The target is a histidine phosphatase family protein from Chromobacteriaceae. Its site is a mostly helical surface where acidic side chains mingle with a few basic and hydrophobic ones.

Target sequence: MLASPLLHAAPAPQTQTLVMLRHGEKPEGGYGQLNCKGFNRSLELAKLLPKKYGRADQIFAPSTASQTRDPAGTFNYIRPLATIEPTAISLGLPVNSNFDMEAIDALQQQLVNPLQHGKTVYIAWEHKLLRELAVSLMQDYGDKGSADKVPKWDKNDFDSLYVVTLDYSHTPPKASFRHEQQGLDKLSDSCKLP

Starting nanobody: QVQLQESGGGLVQAGGSLRLSCTYSGQTSKVKLLGWFRQAPGKERETVATINVLRDSTQYADAVKGRFTISRDNAKDTVYLEMNSLKPEDTAVYYCASSGFLRSFGPESNWGQGTQVTVSS

Here is the predicted structure of the unmutated complex.
């Protein structure tokens, strides 16, 4: 007599989870790069994100041809890719970097394609543009007034996670929003580099 | 759908000022981008100014920078174009438009009927 305990069997979910995170911390001059704290954050994210949200199916960062204005000048925008790259390496996944950082309409269209569902997606981006994306998703798919609940992303906040869930059991899909934290603000400003 | 109605056009002498208004209604909660466009006879419609309603960031055509100002009144669902130092080249039909996209006015954008601005020399 064999009794196999089944882990829970959820209904076949038509749920997509979009996990949005800002790039890590910057050096004083910016240079389109991370500083040591941002680098340490990127390494911790490789463990944290899959533990918290499960394995990603897709990972997005803006094209590195995107231009960012930093205190030291205008540079290729490396920071978001650098932030998520250890996670992508750890999961053995490519990073989709086909969109310019300002092309968030095209990014939204890619994310909410009716032929794609049930996906966990990590999105590393610029914080003001991520807030615009979250508000736009909630305007299009959320309950009335839910877009107003998306907080402003403070310029000194590298620790927030904006999470949008799309339920494709509805037509159009129904969106919900939550604001979570990485819990990584106390990481060292020093890193062991050659 | 969003319905848009322009007002405030007219005849003005070169160097003069006008303020255009555009009231929008309907599915206004989905508006992300508002803009003023213009079309002179025999020319293609061109962007004059845009405003992103999520950040209140603005963009202007080079020909109008420093002379025109786009603004909005959130309580009145109204977008304005303040036009100063007008030139005969500014003569056109001016259109208000709304978009459900953050950065562009695509094929599903909504347009007003237009208001004539004529600048005499």
């Amino acid at each position: 007599m064999l009794a196999s305990p089944l882990l829970h069997a959820a209904p076949a979910p038509q749920t997509q989870t979009l996990v949005m995170l800002r790039h890590g911390e910057k050096p004083e001059g910016g240079y389109g790069q991370l500083n040591c704290k941002g680098f340490n954050r990127s390494l911790e994210l490789a463990k944290l994100l899959p533990k918290k949200y499960g394995r990603a199916d897709q990972i997005f960062a803006p094209s590195t041809a995107s231009q960012t204005r930093d205190p030291a000048g205008t540079f290729n925008y490396i920071r978001p890719l650098a932030t998520i790259e250890p996670t992508a390496i750890s999961l053995g996944l490519p990073v989709n970097s086909n969109f310019d950082m300002e092309a968030i309409d095209a990014l939204q269209q890619q994310l909410v394609n009716p032929l794609q569902h049930g996906k966990t997606v990590y999105i590393a981006w610029e914080h003001k543009l991520l807030r615009e994306l979250a508000v736009s998703l909630m305007q299009d798919y959320g309950d009335k007034g839910s877009a107003d609940k998306v907080p402003k992303w403070d310029k000194n906040d590298f620790d927030s996670l904006y999470v949008v869930t799309l339920d494709y059991s509805h037509t159009p899909p129904k969106a919900s929003f939550r604001h979570e934290q990485q819990g990584l603000d106390k990481l060292s400003d020093s890193c062991k580099l050659p | 759908q969003v319905q848009l109605q322009e007002s405030g056009g007219g005849l003005v002498q070169a160097g003069g000022s006008l303020r255009l208004s555009c009231t929008y209604s309907g599915q206004t909660s989905k508006v992300k981008l508002l803009g003023w466009f213009r079309q002179a006879p025999g020319k293609e419609r061109e962007t004059v100014a845009t405003i992103n309603v999520l950040r209140d960031s603005t963009q202007y055509a080079d020909a109008v920078k420093g002379r025109f100002t786009i603004s909005r009144d959130n309580a009145k669902d109204t977008v304005y174009l303040e036009m100063n130092s007008l030139k005969p080249e500014d003569t056109a039909v001016y259109y208000c438009a709304s978009s459900g996209f953050l950065r562009s006015f695509g094929p599903e954008s909504n347009w007003g009927q237009g208001t004539q601005v004529t600048v005499s020399s």

Every structure and every verdict on binding here comes from computation, not measurement. Numbering is sequential along each chain rather than by an antibody scheme, and residues are the nanobody's unless marked as the target's. Each mutant is built on the incumbent, the best design so far.

Might the N52Y, L102K, S104R mutant be expected to bind more poorly than the starting nanobody?

Prediction: Yes, far more poorly. In CDR3, Leu102 rests against target Ile104, Glu132 and Ser136, while Asn52 and Ser104 only graze the site. Lysine may suit that partly hydrophobic spot badly, but the mutant has no reliable pose to show it.

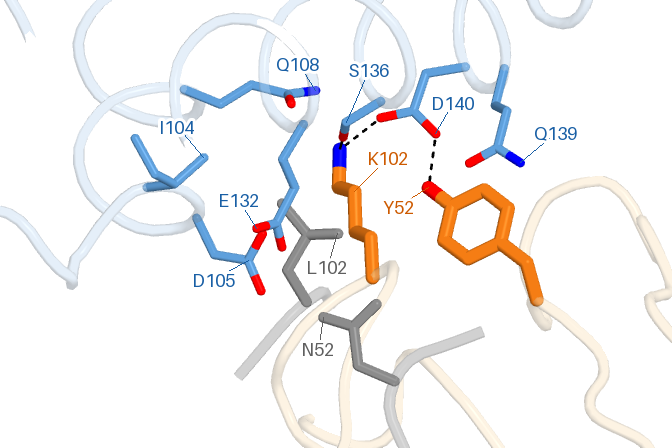
L102K and N52Y near target Ile104 and Glu132, with old side chains gray, new ones orange and target residues blue. These views use one predicted model apiece and draw its polar contacts as dashes; the description keeps to bonds found in a majority of the models.

Is it true that K32S, F101R and S104H would leave binding unaffected?

Prediction: No, binding would drop sharply. Lys32 in CDR1 forms a salt bridge with target Asp140 and a hydrogen bond with target Ser136, and Phe101 in CDR3 leans on target Asp105. The new contacts are uncertain, but serine lacks lysine's reach and charge.

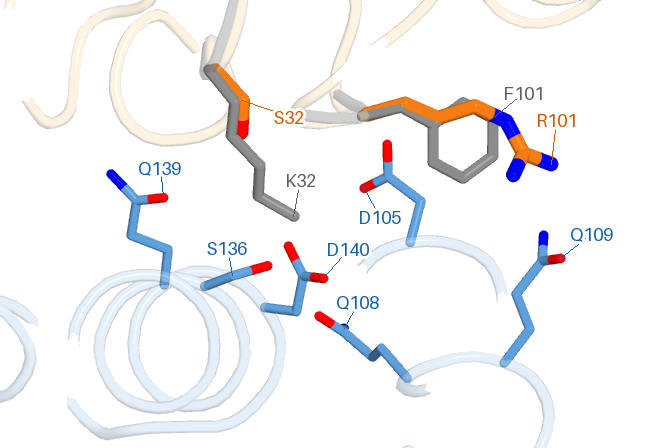
K32S and F101R overlaid on the incumbent's pose, with target Asp105 and Asp140.

Do L33N, L54F and L102F bring about stronger binding than the incumbent's?

Prediction: No, binding weakens greatly. Leu33 in CDR1 has no lasting contact, whereas Leu54 in CDR2 lies against target Glu132 and Val135. Either new ring might crowd the interface, though no dependable placement emerges.

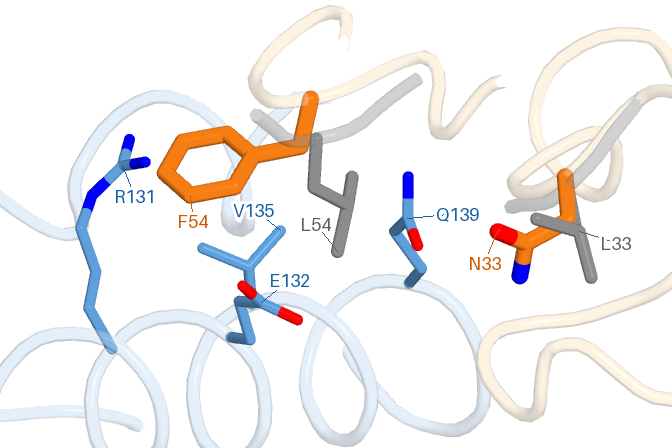
L54F and L33N on the incumbent's pose, with target Glu132 and Val135.

How would N52Y, R55G and R103N change the interaction?

Prediction: They would weaken it. Arg55 in CDR2 pairs with target Glu132, and Arg103 in CDR3 with target Glu102 and Glu132. The mutant's pose is unresolved, but removing two positive charges beside these acids plausibly costs attraction.

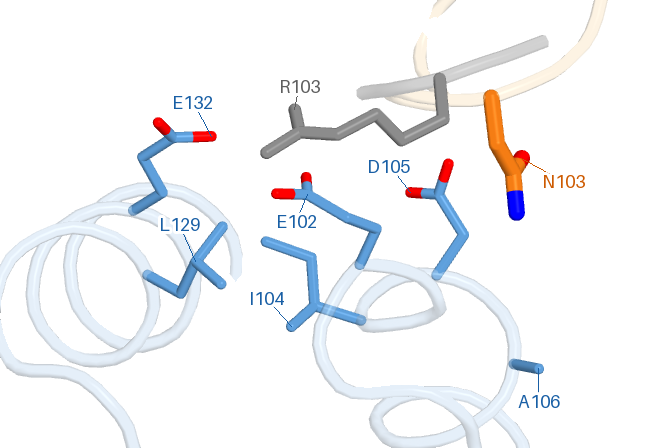
R103N on the incumbent's pose, with target Glu102 and Glu132.

Do K32V, R55K and L102W leave binding unchanged?

Prediction: No, it goes down steeply. Lys55 keeps its predecessor's charge, but Val32 cannot form a salt bridge with target Asp140, and tryptophan may be too large beside target Ile104. No trustworthy pose settles the cause.

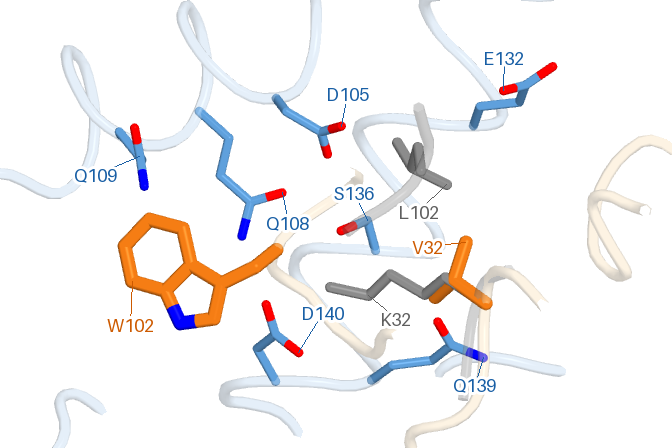
L102W and K32V on the incumbent's pose, with target Asp105 and Asp140.

Might the L33R, D56G, L102V mutant be expected to bind more poorly?

Prediction: No; it should bind far better, and it becomes the incumbent with all three replacements. Val102 gives up leucine's contact with target Ser136 but still touches target Ile104 and Glu132 and keeps the backbone hydrogen bond to target Asp105. Elsewhere, Asn52 gains a hydrogen bond to target Glu132, the Val31 backbone gains one to target Gln139, and Leu54 reaches target Arg131.

Positions 33 and 56 make no steady contact before or after. Adding a positive charge in CDR1 and removing a negative one in CDR2 may suit the acidic surface from a distance, but no single replacement can take the credit.

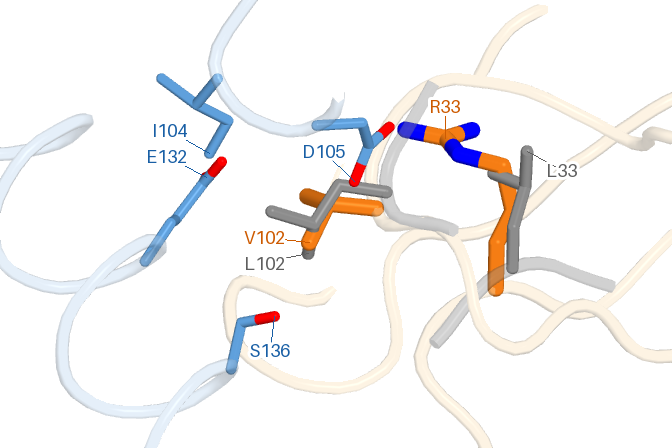
L102V and L33R, with target Ile104, Asp105 and Glu132.

Is it true that G56D, V102F and R103G would leave binding unaffected?

Prediction: No, it would fall a long way. Glycine cannot keep Arg103's salt bridges, the negative charge returns at 56, and a ring replaces the compact Val102. Any of these could contribute, and the new arrangement is unclear.

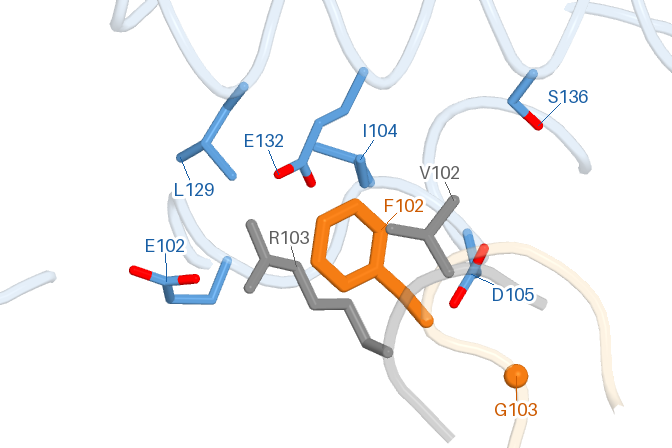
V102F and R103G on the incumbent's pose, with target Glu102, Ile104 and Glu132.

Do K32Y, F101N and R103F produce stronger binding than the incumbent's?

Prediction: No, much weaker binding. Uncharged rings replace the partners of target Asp140, Glu102 and Glu132, while the ring against target Asp105 disappears. Lost charge pairing is a likely reason, although the mutant cannot be placed reliably.

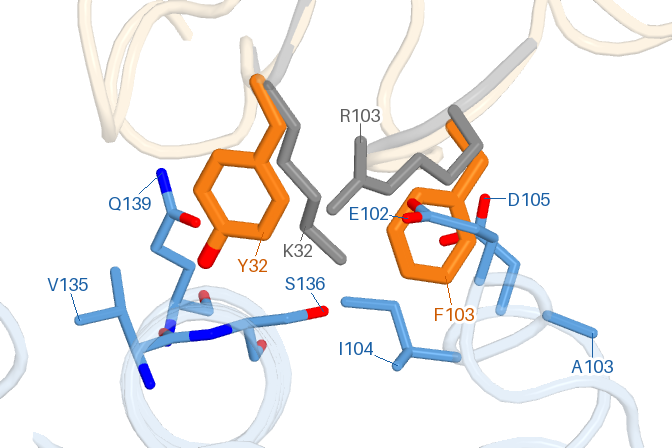
R103F and K32Y on the incumbent's pose, with target Glu102 and Ser136.

How would N52I, L54I and S104A change the interaction?

Prediction: They would weaken it severely. Isoleucine's side chain cannot hydrogen-bond to target Glu132 as asparagine's can, and branching nearer the backbone at 54 may disturb the fit against target Val135. The actual new contacts are unknown.

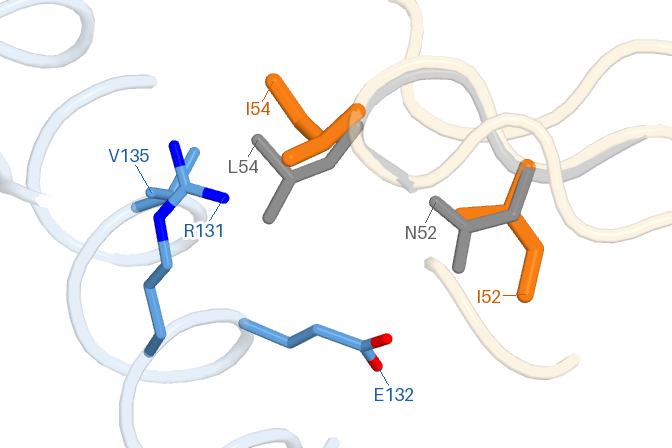
L54I and N52I on the incumbent's pose, with target Glu132 and Val135.

Do K30R, L54F and V102F leave binding unchanged?

Prediction: No, it goes far down. Lys30 in CDR1 only brushes target Gln139 and Asp140, so suspicion falls on the two rings, which also appear together in an earlier loss. Without a credible pose, their effects remain entangled.

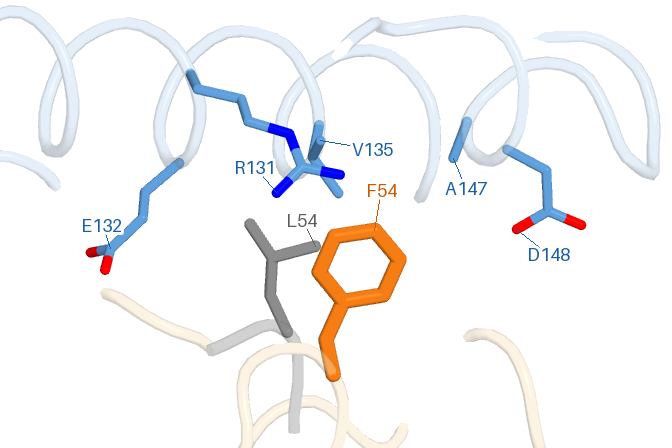
L54F on the incumbent's pose, with target Val135, Ala147 and Asp148.

Might the L54Y, V102K, S104H mutant be expected to bind more poorly?

Prediction: Yes, much poorer binding is expected. Lysine again puts length and charge where a hydrophobic side chain meets target Ile104, and the other replacements add bulk. The geometry is too uncertain to say which matters.

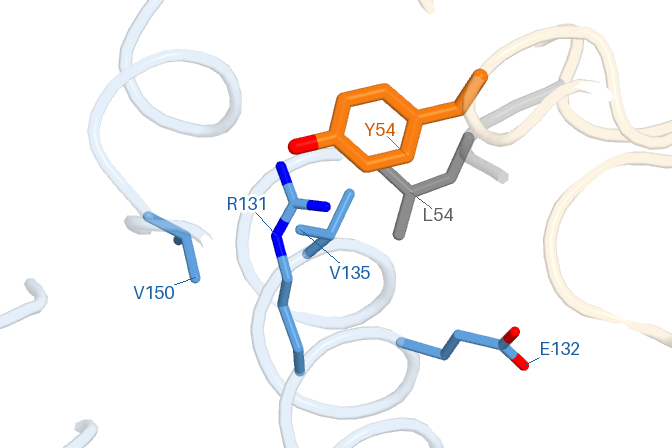
L54Y on the incumbent's pose, with target Arg131 and Val135.

Is it true that L54V, R55L and R103Q would leave binding unaffected?

Prediction: No, it would drop heavily. Arg55 sits near the like-charged target Lys128, but any relief from removing it seems outweighed. Both arginines' salt bridges are forfeited, valine offers less reach at 54, and no convincing pose remains.

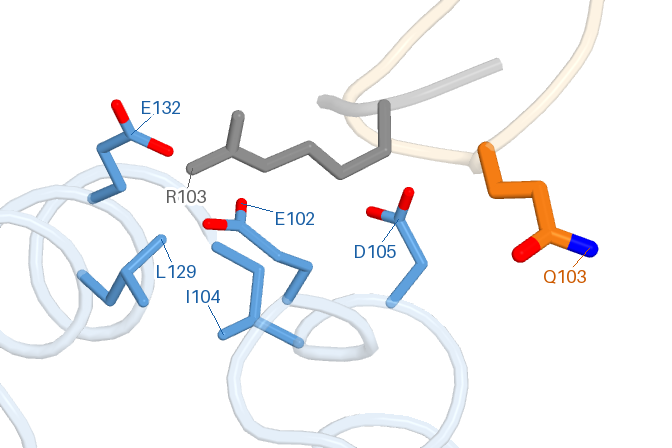
R103Q on the incumbent's pose, with target Glu102 and Glu132.

Do K30R, R55I and V102R bring about stronger binding?

Prediction: No, binding weakens greatly. Ile55 cannot pair with target Glu132, and arginine may not fit valine's place beside target Ile104. The new contacts are unresolved, but positive charge apparently does not help just anywhere.

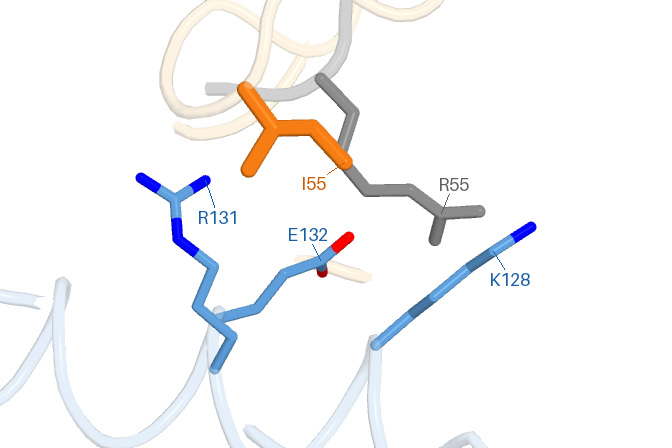
R55I, with target Lys128, Arg131 and Glu132.

How would L54F, R55T and S57N change the interaction?

Prediction: They would strengthen it, and all three CDR2 replacements pass into the new incumbent. Phe54 keeps target Val135 and trades target Arg131 and Glu132 for target Ala147 and Asp148. Thr55 nestles against target Arg131 and Glu132, losing a salt bridge but also the like-charge approach to target Lys128. Asn57 hydrogen-bonds to target Glu132, where serine had no stable contact, and Arg33 now forms a salt bridge with that same acid.

These gains seem to outweigh the lost backbone hydrogen bonds from Ser29 and Val31 to target Gln139, and the approach of framework Lys65 to target Arg69. Since Phe54 is accommodated here, its earlier losses may owe more to the accompanying Phe102.

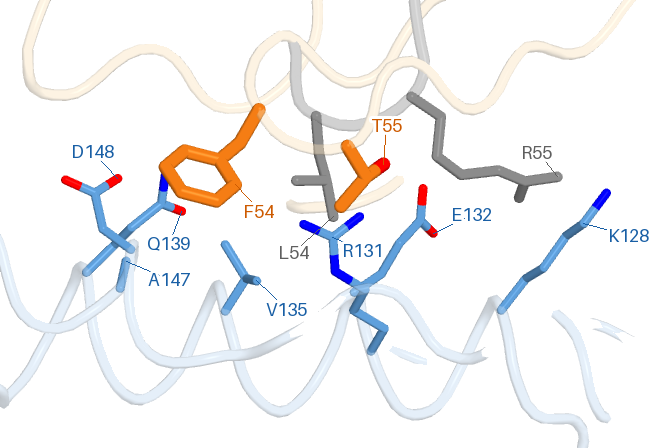
L54F and R55T, with target Arg131, Glu132, Val135, Ala147 and Asp148.

Do K32S, N52S and F54P leave binding unchanged?

Prediction: No, it goes down sharply. The serines are probably too short to preserve the links to target Asp140 and Glu132, and proline removes the aromatic surface while constraining the loop. No firm pose shows what survives.

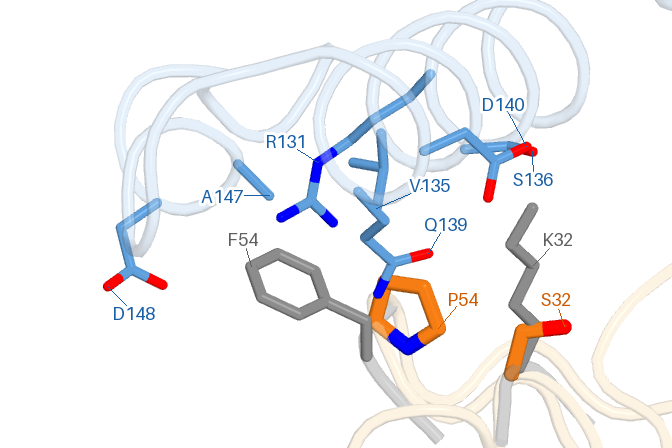
F54P and K32S on the incumbent's pose, with target Val135 and Asp140.

Might the K32R, F54H, N57D mutant be expected to bind more poorly?

Prediction: Yes, far more poorly. Arg32 conserves the charge, but histidine is more polar than the ring against target Val135, and Asp57 could repel target Glu132, asparagine's hydrogen-bond partner. The mutant's placement is doubtful.

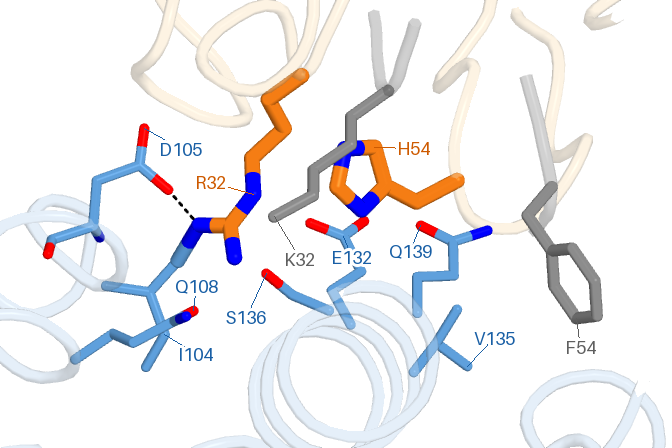
K32R and F54H, with target Val135, Ser136 and Gln139.

Is it true that N52H, T55E and F101R would leave binding unaffected?

Prediction: No, it would fall steeply. Glu55 puts an acid at a position touching target Glu132, His52 may disrupt a hydrogen bond to it, and target Asp105 loses its neighbouring ring. With no dependable pose, these remain possibilities.

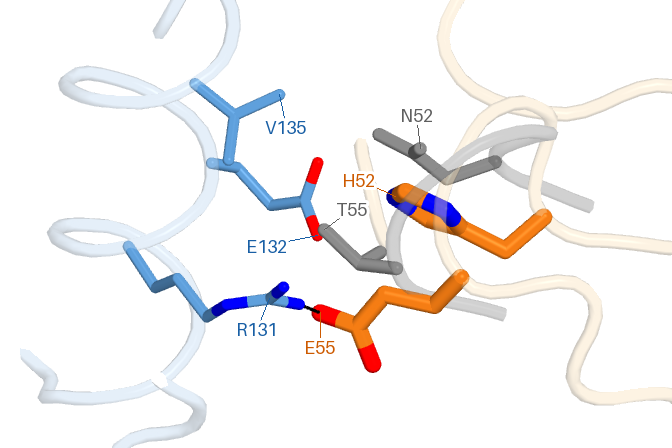
T55E and N52H, with target Arg131 and Glu132.

The best design overall carries L33R, L54F, R55T, D56G, S57N and L102V. Its interface is modelled with confidence, and it is predicted to bind far better than the start.

Final sequence: QVQLQESGGGLVQAGGSLRLSCTYSGQTSKVKRLGWFRQAPGKERETVATINVFTGNTQYADAVKGRFTISRDNAKDTVYLEMNSLKPEDTAVYYCASSGFVRSFGPESNWGQGTQVTVSS

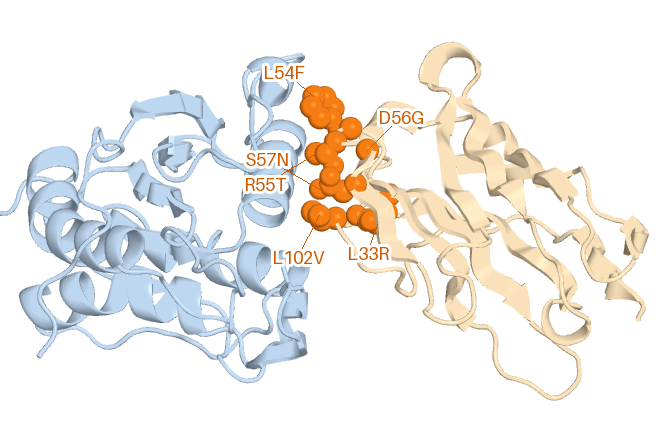
The final complex, with the target pale blue, the nanobody pale orange and side chains that differ from the start as orange spheres.

What, then, does this target want? The predictions favor surrounding target Glu132 with positive charges, Arg33 and Arg103, and neutral hydrogen-bonding amides, Asn52 and Asn57. Arg103 also pairs with target Glu102, and Lys32 with target Asp140. They favor a compact hydrophobic residue at 102 against target Ile104, within a stretch from Phe101 to Ser104 that holds target Asp105 through packing and hydrogen bonds. In CDR2, they favor phenylalanine at 54 against target Val135, together with a small neutral threonine at 55 and glycine at 56.

They disfavor bulky or charged side chains at 102, acids at 55 to 57, and the loss of Lys32, Asn52, Phe101 or Arg103. Because every mutant changes three positions, these preferences are firmer for the combinations than for any one replacement.